# Nanobody substitutions against a bacterial tautomerase family protein

The target was a bacterial protein of the tautomerase family, possibly a single domain of it.

Target sequence: MPLVRIDIRKHADPLFARKIGEVVYRAMRTTIGVPDKDNFQILNEHDGGHFVYDPSYLDIARTDGLVYLQITLNEGRTLDQKKALYLAIADGLHAELAIRREDVFISLVEVKKENWSFGNGLAQYAN

The site comprised two helical stretches and the neighboring loops, and the binder was a nanobody of 121 residues.

Starting nanobody sequence: QVQLQESGGGLVQAGGSLRLSCAASRSISSFISMNWYRQPPGMQRELVATILRLGLTLYADSVKGRFTISRDRARNTVYLQMNSLKPEDTGVYYCNAERYEGNPYDVADYWGQGTQVTVSS

Here is the predicted structure of the unmutated complex.
Amino acid sequence: MPLVRIDIRKHADPLFARKIGEVVYRAMRTTIGVPDKDNFQILNEHDGGHFVYDPSYLDIARTDGLVYLQITLNEGRTLDQKKALYLAIADGLHAELAIRREDVFISLVEVKKENWSFGNGLAQYAN
Amino acid sequence: QVQLQESGGGLVQAGGSLRLSCAASRSISSFISMNWYRQPPGMQRELVATILRLGLTLYADSVKGRFTISRDRARNTVYLQMNSLKPEDTGVYYCNAERYEGNPYDVADYWGQGTQVTVSS
Repeated sequence: MPLVRIDIRKHADPLFARKIGEVVYRAMRTTIGVPDKDNFQILNEHDGGHFVYDPSYLDIARTDGLVYLQITLNEGRTLDQKKALYLAIADGLHAELAIRREDVFISLVEVKKENWSFGNGLAQYAN
Repeated sequence: QVQLQESGGGLVQAGGSLRLSCAASRSISSFISMNWYRQPPGMQRELVATILRLGLTLYADSVKGRFTISRDRARNTVYLQMNSLKPEDTGVYYCNAERYEGNPYDVADYWGQGTQVTVSS
């Protein structure tokens, strides 16, 4: 159901982005009702010249450890559910991977169900 | 300074079980992750299982449902329970631990010597 993009600086652990993804999936299951066997993620690592952020926008100090998360999901979650998701991701990444909470950057992209095709050129959610 | 020692490998028939152990010379609570890797004959080392600081686990697709990673903090030991073993599970199994040195991009990384697992058909 949700599609997750994870963008980080290249890490020495080739599984670091995979570990981030597992924390994000747990957060989605516990806060916004994502079921088991519904995990779609694109994991990217970038060289230093291709990873740009503002170090202090909104007085939040960011480092090269910044994690960009973009989550495309169906419309319909409440603001309270979204806030719970943001906290669960930031707290989970801190607790599991020692990522600074200030370095967790989340953007949600809400879409209508008709805007998905999961394969075969069909709109599986618009029948 | 950190030493990891694997044990529990051996020869087993297909469909059998083995339990690998990895004893650490220091408290395993200091690590951000404990991992099992394997190296099949003639192939590159690949991840088998991970356990994170607070117990979140990750498995290779090829072992999901058959293998379980666990730990005993009191004994400073991480385990890999391997059930329903297949000949393709044959390889040298390595324990790995990671600790961050102040931030997630400054990693101290420790490896055991490996233990052989051979699954006969």

On the target, one helical stretch included Phe16, Lys19, Glu22, Val23 and Arg26, and the other His94 to Leu97. Arg9, the loop following it and another loop around Asp64 extended the site. Nanobody residues are numbered sequentially along the chain, without an antibody numbering scheme. All structures and binding outcomes here were computational estimates, and none was measured.

## Variant 1: Ile32Val + Leu52Phe + Tyr100Val + Gly102Asp

In models of the complex, the Ile32Val + Leu52Phe + Tyr100Val + Gly102Asp variant bound far less favorably than the starting design, which remained the running best. Binder residues Ile32 (CDR1), Leu52 (CDR2) and Tyr100 (CDR3) had converged on target Leu97, while Gly102 had no consistent partner. The variant could not be placed reliably on the target. Reshaping that hydrophobic cluster may have spoiled its fit, but no single substitution could be blamed.

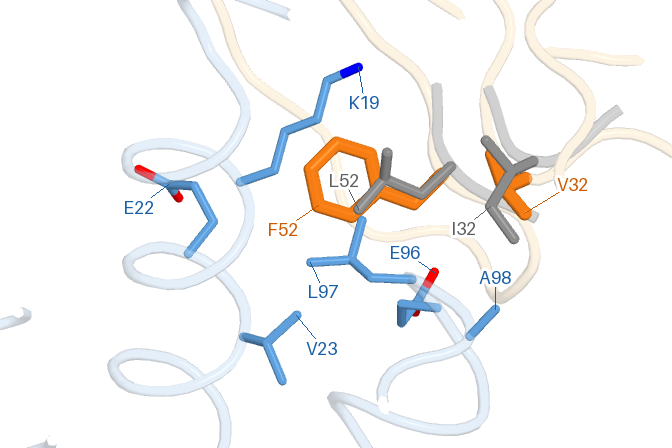
Leu52Phe and Ile32Val near target Lys19, Glu96 and Leu97, with old side chains in gray, new ones in orange and target residues in blue. Throughout, dashed lines are the polar contacts of just the one model drawn; only those that persist from model to model count as bonds in the text.

## Variant 2: Arg53Trp + Leu54Tyr + Leu56Phe + Tyr100Phe

For Arg53Trp + Leu54Tyr + Leu56Phe + Tyr100Phe, predicted binding deteriorated sharply. In CDR2, Arg53 had hydrogen-bonded to the backbone of target His94 and Ala95, Leu54 had rested on Ala95, and Leu56 had lain against target Glu22, Val23, Arg26 and Glu96. No dependable binding arrangement emerged. The aromatic rings may have crowded this loop, though their effects were not separated from that of Tyr100Phe.

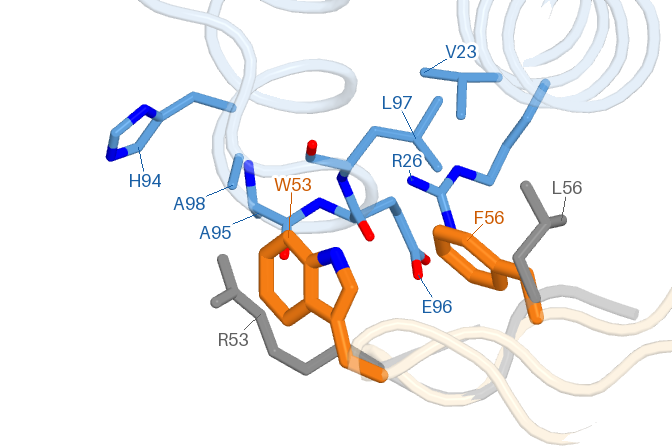
Arg53Trp and Leu56Phe, laid onto the earlier design's pose, near target Val23, Arg26, His94 and Glu96.

## Variant 3: Leu52Phe

As a result of Leu52Phe alone, predicted affinity toward the target fell. The binder's leucine had fitted among target Lys19, Glu96 and Leu97, and with phenylalanine the nanobody's placement became uncertain. Both side chains are hydrophobic, so the likely problem was the width and rigidity of the ring.

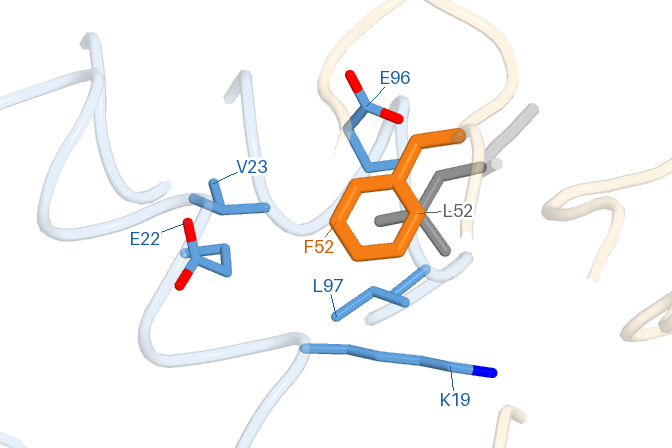
Leu52Phe beside target Lys19, Val23, Glu96 and Leu97.

## Variant 4: Leu56Tyr

The Leu56Tyr variant was expected to bind much less avidly than the running best. Binder Leu56 had spanned both helical stretches, touching target Glu22, Val23 and Arg26 on one and Glu96 on the other. Tyrosine gave no trustworthy model of the complex, which suggested that this space could not accommodate a bulky ring.

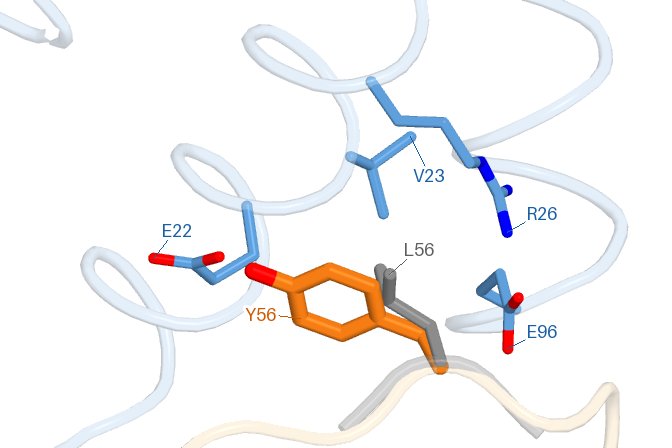
Leu56Tyr, laid onto the earlier design's pose, with target Glu22, Val23, Arg26 and Glu96.

## Variant 5: Ile32Thr

As a result of Ile32Thr, computed affinity increased, and this variant became the running best. Isoleucine had touched target Glu96, Leu97 and Ala98, whereas threonine touched only Leu97. Binder Arg53 also lost its hydrogen bond to the backbone of target His94. A smaller, more polar residue may have suited the surroundings of Glu96, but the contacts did not explain the gain.

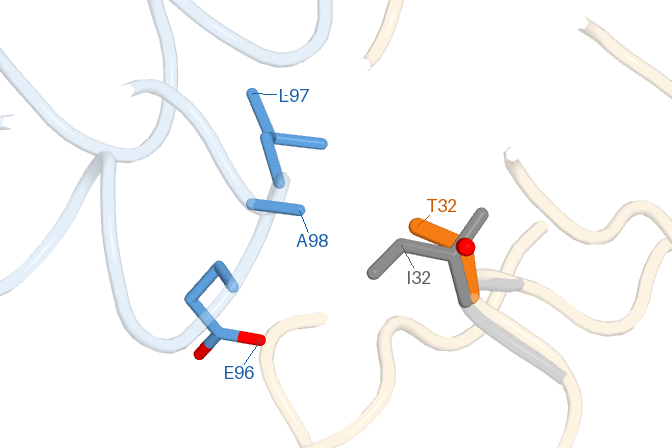
Ile32Thr next to target Glu96, Leu97 and Ala98.

## Variant 6: Leu52Met + Leu56Met + Leu58Ser + Glu98Met

After Leu52Met + Leu56Met + Leu58Ser + Glu98Met, the binder showed a predicted gain in affinity, and all four substitutions were carried forward with Thr32. Met52 kept leucine's contacts with target Lys19, Glu96 and Leu97. Met56 stayed against target Glu22, Val23 and Arg26 and also reached Glu96, to which its backbone hydrogen-bonded. Ser58 retained contact with target Glu22 but not Arg18.

Binder Glu98 had formed a salt bridge with target Lys19 while sitting close to the like-charged Asp13. Met98 gave up the bridge and rested against Asp13. Elsewhere, binder Arg53 regained its bond to target His94 and engaged Glu96, while Leu54 and Pro104 lost some contacts. Relief of charge repulsion and the flexibility of methionine were plausible contributors, but neither was tested alone.

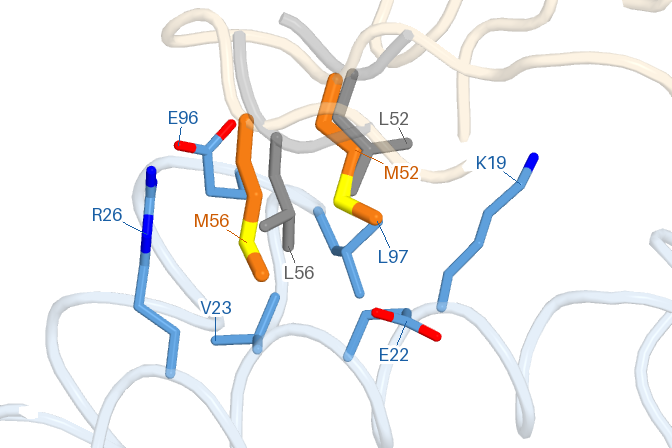
Leu56Met and Leu52Met among target Lys19, Glu22, Val23, Arg26, Glu96 and Leu97.

## Variant 7: Met56Arg

In the modelled complex, the Met56Arg variant bound far less favorably than the running best. Target Glu22 and Glu96 might seem to invite a positive charge, but methionine had also touched hydrophobic Val23 and positively charged Arg26. The variant had no well-defined position on the target, perhaps because arginine was too large or too costly to bury there.

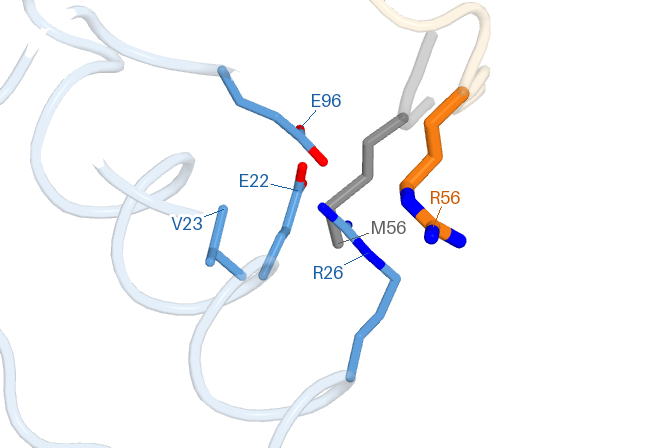
Met56Arg with target Glu22, Val23, Arg26 and Glu96.

## Variant 8: Thr32Phe + Arg53Val + Met56Gln + Pro104Glu

With Thr32Phe + Arg53Val + Met56Gln + Pro104Glu, computed binding deteriorated greatly, and the new contacts could not be established. Valine could not reproduce the side-chain hydrogen bonds from Arg53 to target His94 and Ala95. The other substitutions put bulk where the binder had met target Leu97, polarity where it had met Val23, and negative charge where it had met Asp64. Any of these could have contributed.

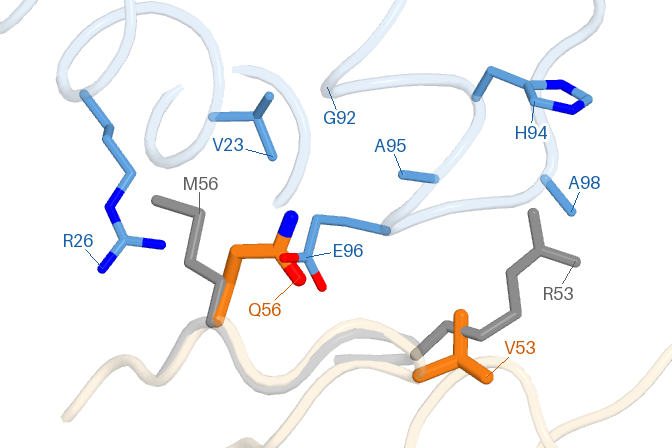
Arg53Val and Met56Gln, laid onto the earlier design's pose, near target Val23, Arg26, His94, Ala95 and Glu96.

## Variant 9: Thr32Ile + Met52Leu + Met56Leu + Met98Glu

Through Thr32Ile + Met52Leu + Met56Leu + Met98Glu, much predicted affinity was lost. These reversions recreated the starting sequence apart from Ser58, and the nanobody no longer settled reliably on the site. Leu58Ser was therefore not enough to explain the earlier gains. Thr32 and the methionines, which had touched both target helices and Asp13, appeared to matter as a group.

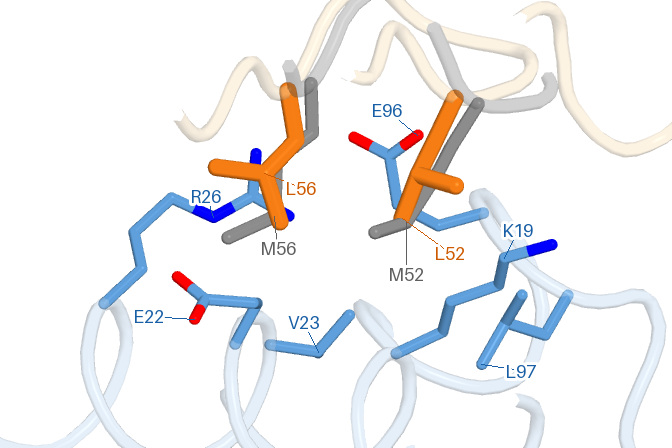
Met56Leu and Met52Leu beside target Lys19, Val23, Arg26, Glu96 and Leu97.

## Variant 10: Tyr100Phe

The Tyr100Phe variant was predicted to bind less avidly than the running best. By this stage, binder Tyr100 lay against target His11, Asp13, Phe16 and Leu97 and hydrogen-bonded to Asp13 and Lys19. Phenylalanine, which lacks only the hydroxyl, kept none of these contacts and touched target Ala98 instead. The hydroxyl probably held the ring in place.

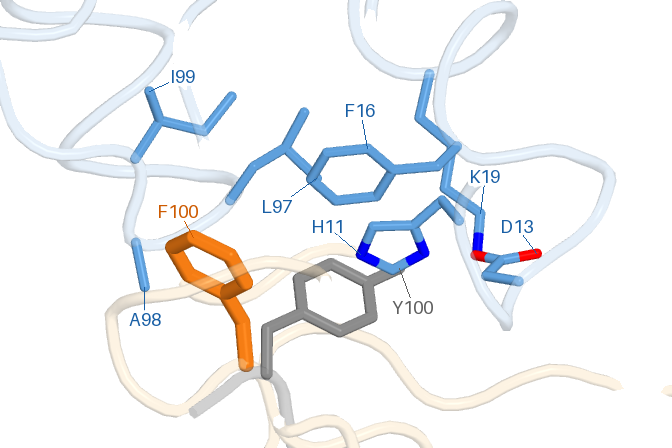
Tyr100Phe near target His11, Asp13, Phe16, Lys19 and Ala98.

## Variant 11: Tyr100Val

As a result of Tyr100Val, modelled affinity decreased. Valine made no persistent contact with the target, presumably because it was too short to reach tyrosine's partners. New contacts from binder Met52 to target Glu22 and from binder Tyr105 to target Asp64 apparently did not compensate.

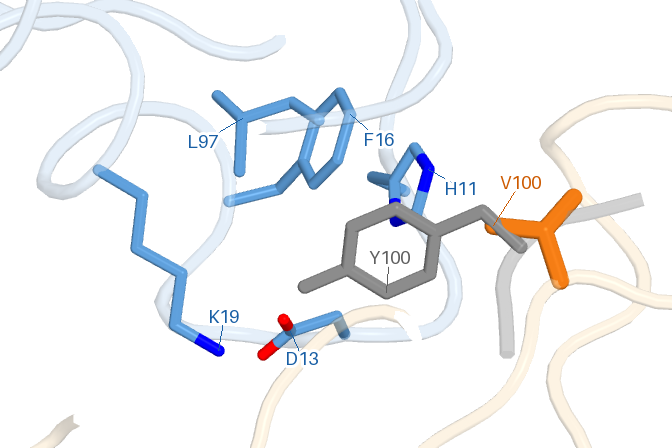
Tyr100Val with target His11, Asp13, Phe16, Lys19 and Leu97.

## Variant 12: Arg53Ser

After Arg53Ser, the binder showed a large loss in predicted affinity relative to the running best. Arginine had lain along target Ala95, Glu96 and Ala98 and hydrogen-bonded to the backbone of His94 and Ala95. Exposed carbonyls at a helix's C-terminal end suit a long, positively charged donor. Serine probably could not reach them, and the variant's orientation on the target was unresolved.

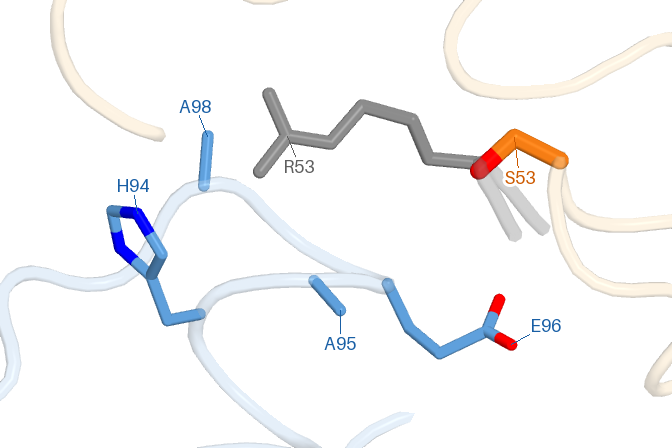
Arg53Ser beside target His94, Ala95, Glu96 and Ala98.

## Variant 13: Leu54Ser

In the computed complex, the Leu54Ser variant bound about as favorably as the running best, and it was not carried forward. Serine preserved the contact with target Ala95 and the backbone hydrogen bond to Glu96, and added a hydrogen bond to the Ala95 backbone. Elsewhere, CDR3 gained contacts while CDR2 lost some. Position 54 seemed to depend little on leucine's hydrophobic bulk.

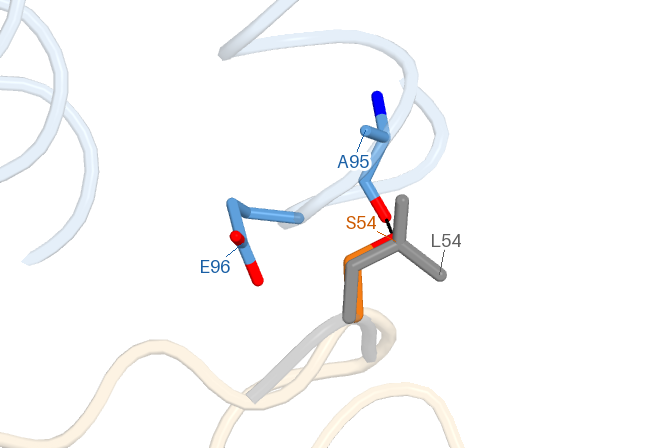
Leu54Ser next to target Ala95 and Glu96.

## Variant 14: Tyr100Glu

For Tyr100Glu, predicted binding deteriorated severely. Glutamate still touched target His11, Asp13 and Phe16 and formed a salt bridge with Lys19, but it brought a negative charge close to Asp13. Both this position and binder Thr32 lost contact with target Leu97. Repulsion and poorer packing probably outweighed the salt bridge.

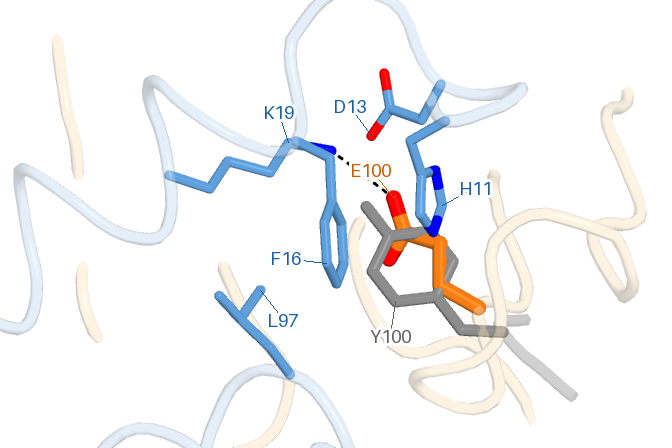
Tyr100Glu among target His11, Asp13, Phe16, Lys19 and Leu97.

## Variant 15: Ser33Thr

As a result of Ser33Thr, a great deal of predicted affinity was gained, and the variant became the running best. Threonine in CDR1 kept serine's hydrogen bond to target Lys19, while binder Tyr105 gained packing and a hydrogen bond with target Asp64. The added methyl group may have steadied the hydroxyl or the nearby loops, although the local contacts did not account for so large a gain.

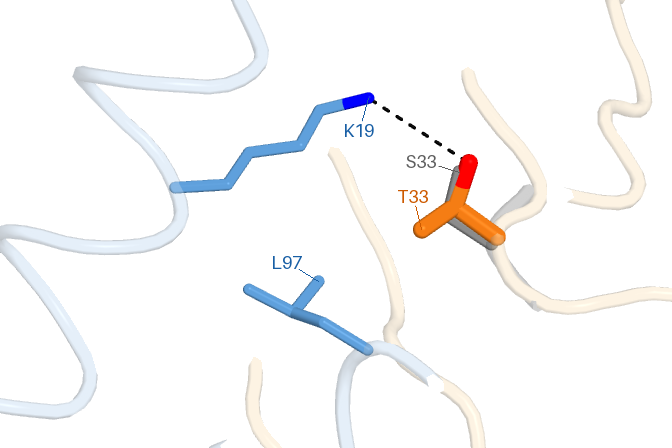
Ser33Thr beside target Lys19 and Leu97.

## Variant 16: Met56Arg

The Met56Arg variant, now built on the design carrying Thr33, was expected to bind far less avidly than the running best. Methionine had again lain against target Glu22, Val23, Arg26 and Glu96, and arginine again left the complex poorly defined. The improvement at position 33 did not appear to make this space more tolerant.

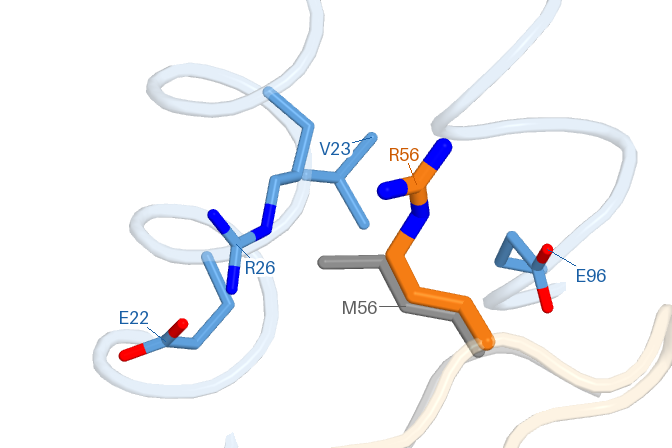
Met56Arg near target Glu22, Val23, Arg26 and Glu96.

## The resulting design

The best design overall was variant 15, which carried Ile32Thr + Ser33Thr + Leu52Met + Leu56Met + Leu58Ser + Glu98Met. It was predicted to bind far better than the starting nanobody, and its interface was modelled with confidence.

Final nanobody sequence: QVQLQESGGGLVQAGGSLRLSCAASRSISSFTTMNWYRQPPGMQRELVATIMRLGMTSYADSVKGRFTISRDRARNTVYLQMNSLKPEDTGVYYCNAMRYEGNPYDVADYWGQGTQVTVSS

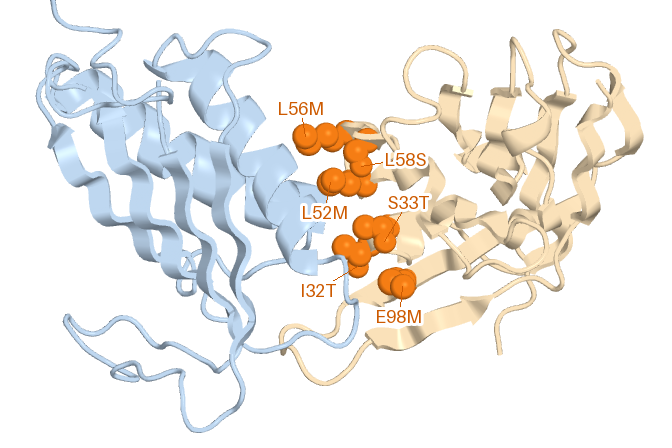
The whole final complex, with the target in pale blue, the binder in pale orange and side chains that differ from the start as orange spheres.

## What the target wants from a binder

Against the target's helices, the predictions favored flexible, nonaromatic hydrophobic side chains at binder positions 52 and 56, with methionine at both in the best design. They also favored Arg53, which bonded to the target backbone at His94 and Ala95. Position 54 accepted either leucine or serine, with its backbone bonded to target Glu96.

Around target Lys19, Asp13 and Leu97, the predictions favored neutral residues bearing hydroxyls: threonine at binder positions 32 and 33, and tyrosine at 100. Binder Pro104 and Tyr105 extended the interface to target Arg9 and Asp64. Like Ser58 and Met98, they were never tested by a single substitution.

The predictions disfavored aromatic rings at binder positions 52 and 56, arginine at 56, a short side chain at 53, and loss of the hydroxyl or ring at 100. They also argued against an acidic residue near target Asp13, even one that formed a salt bridge with Lys19.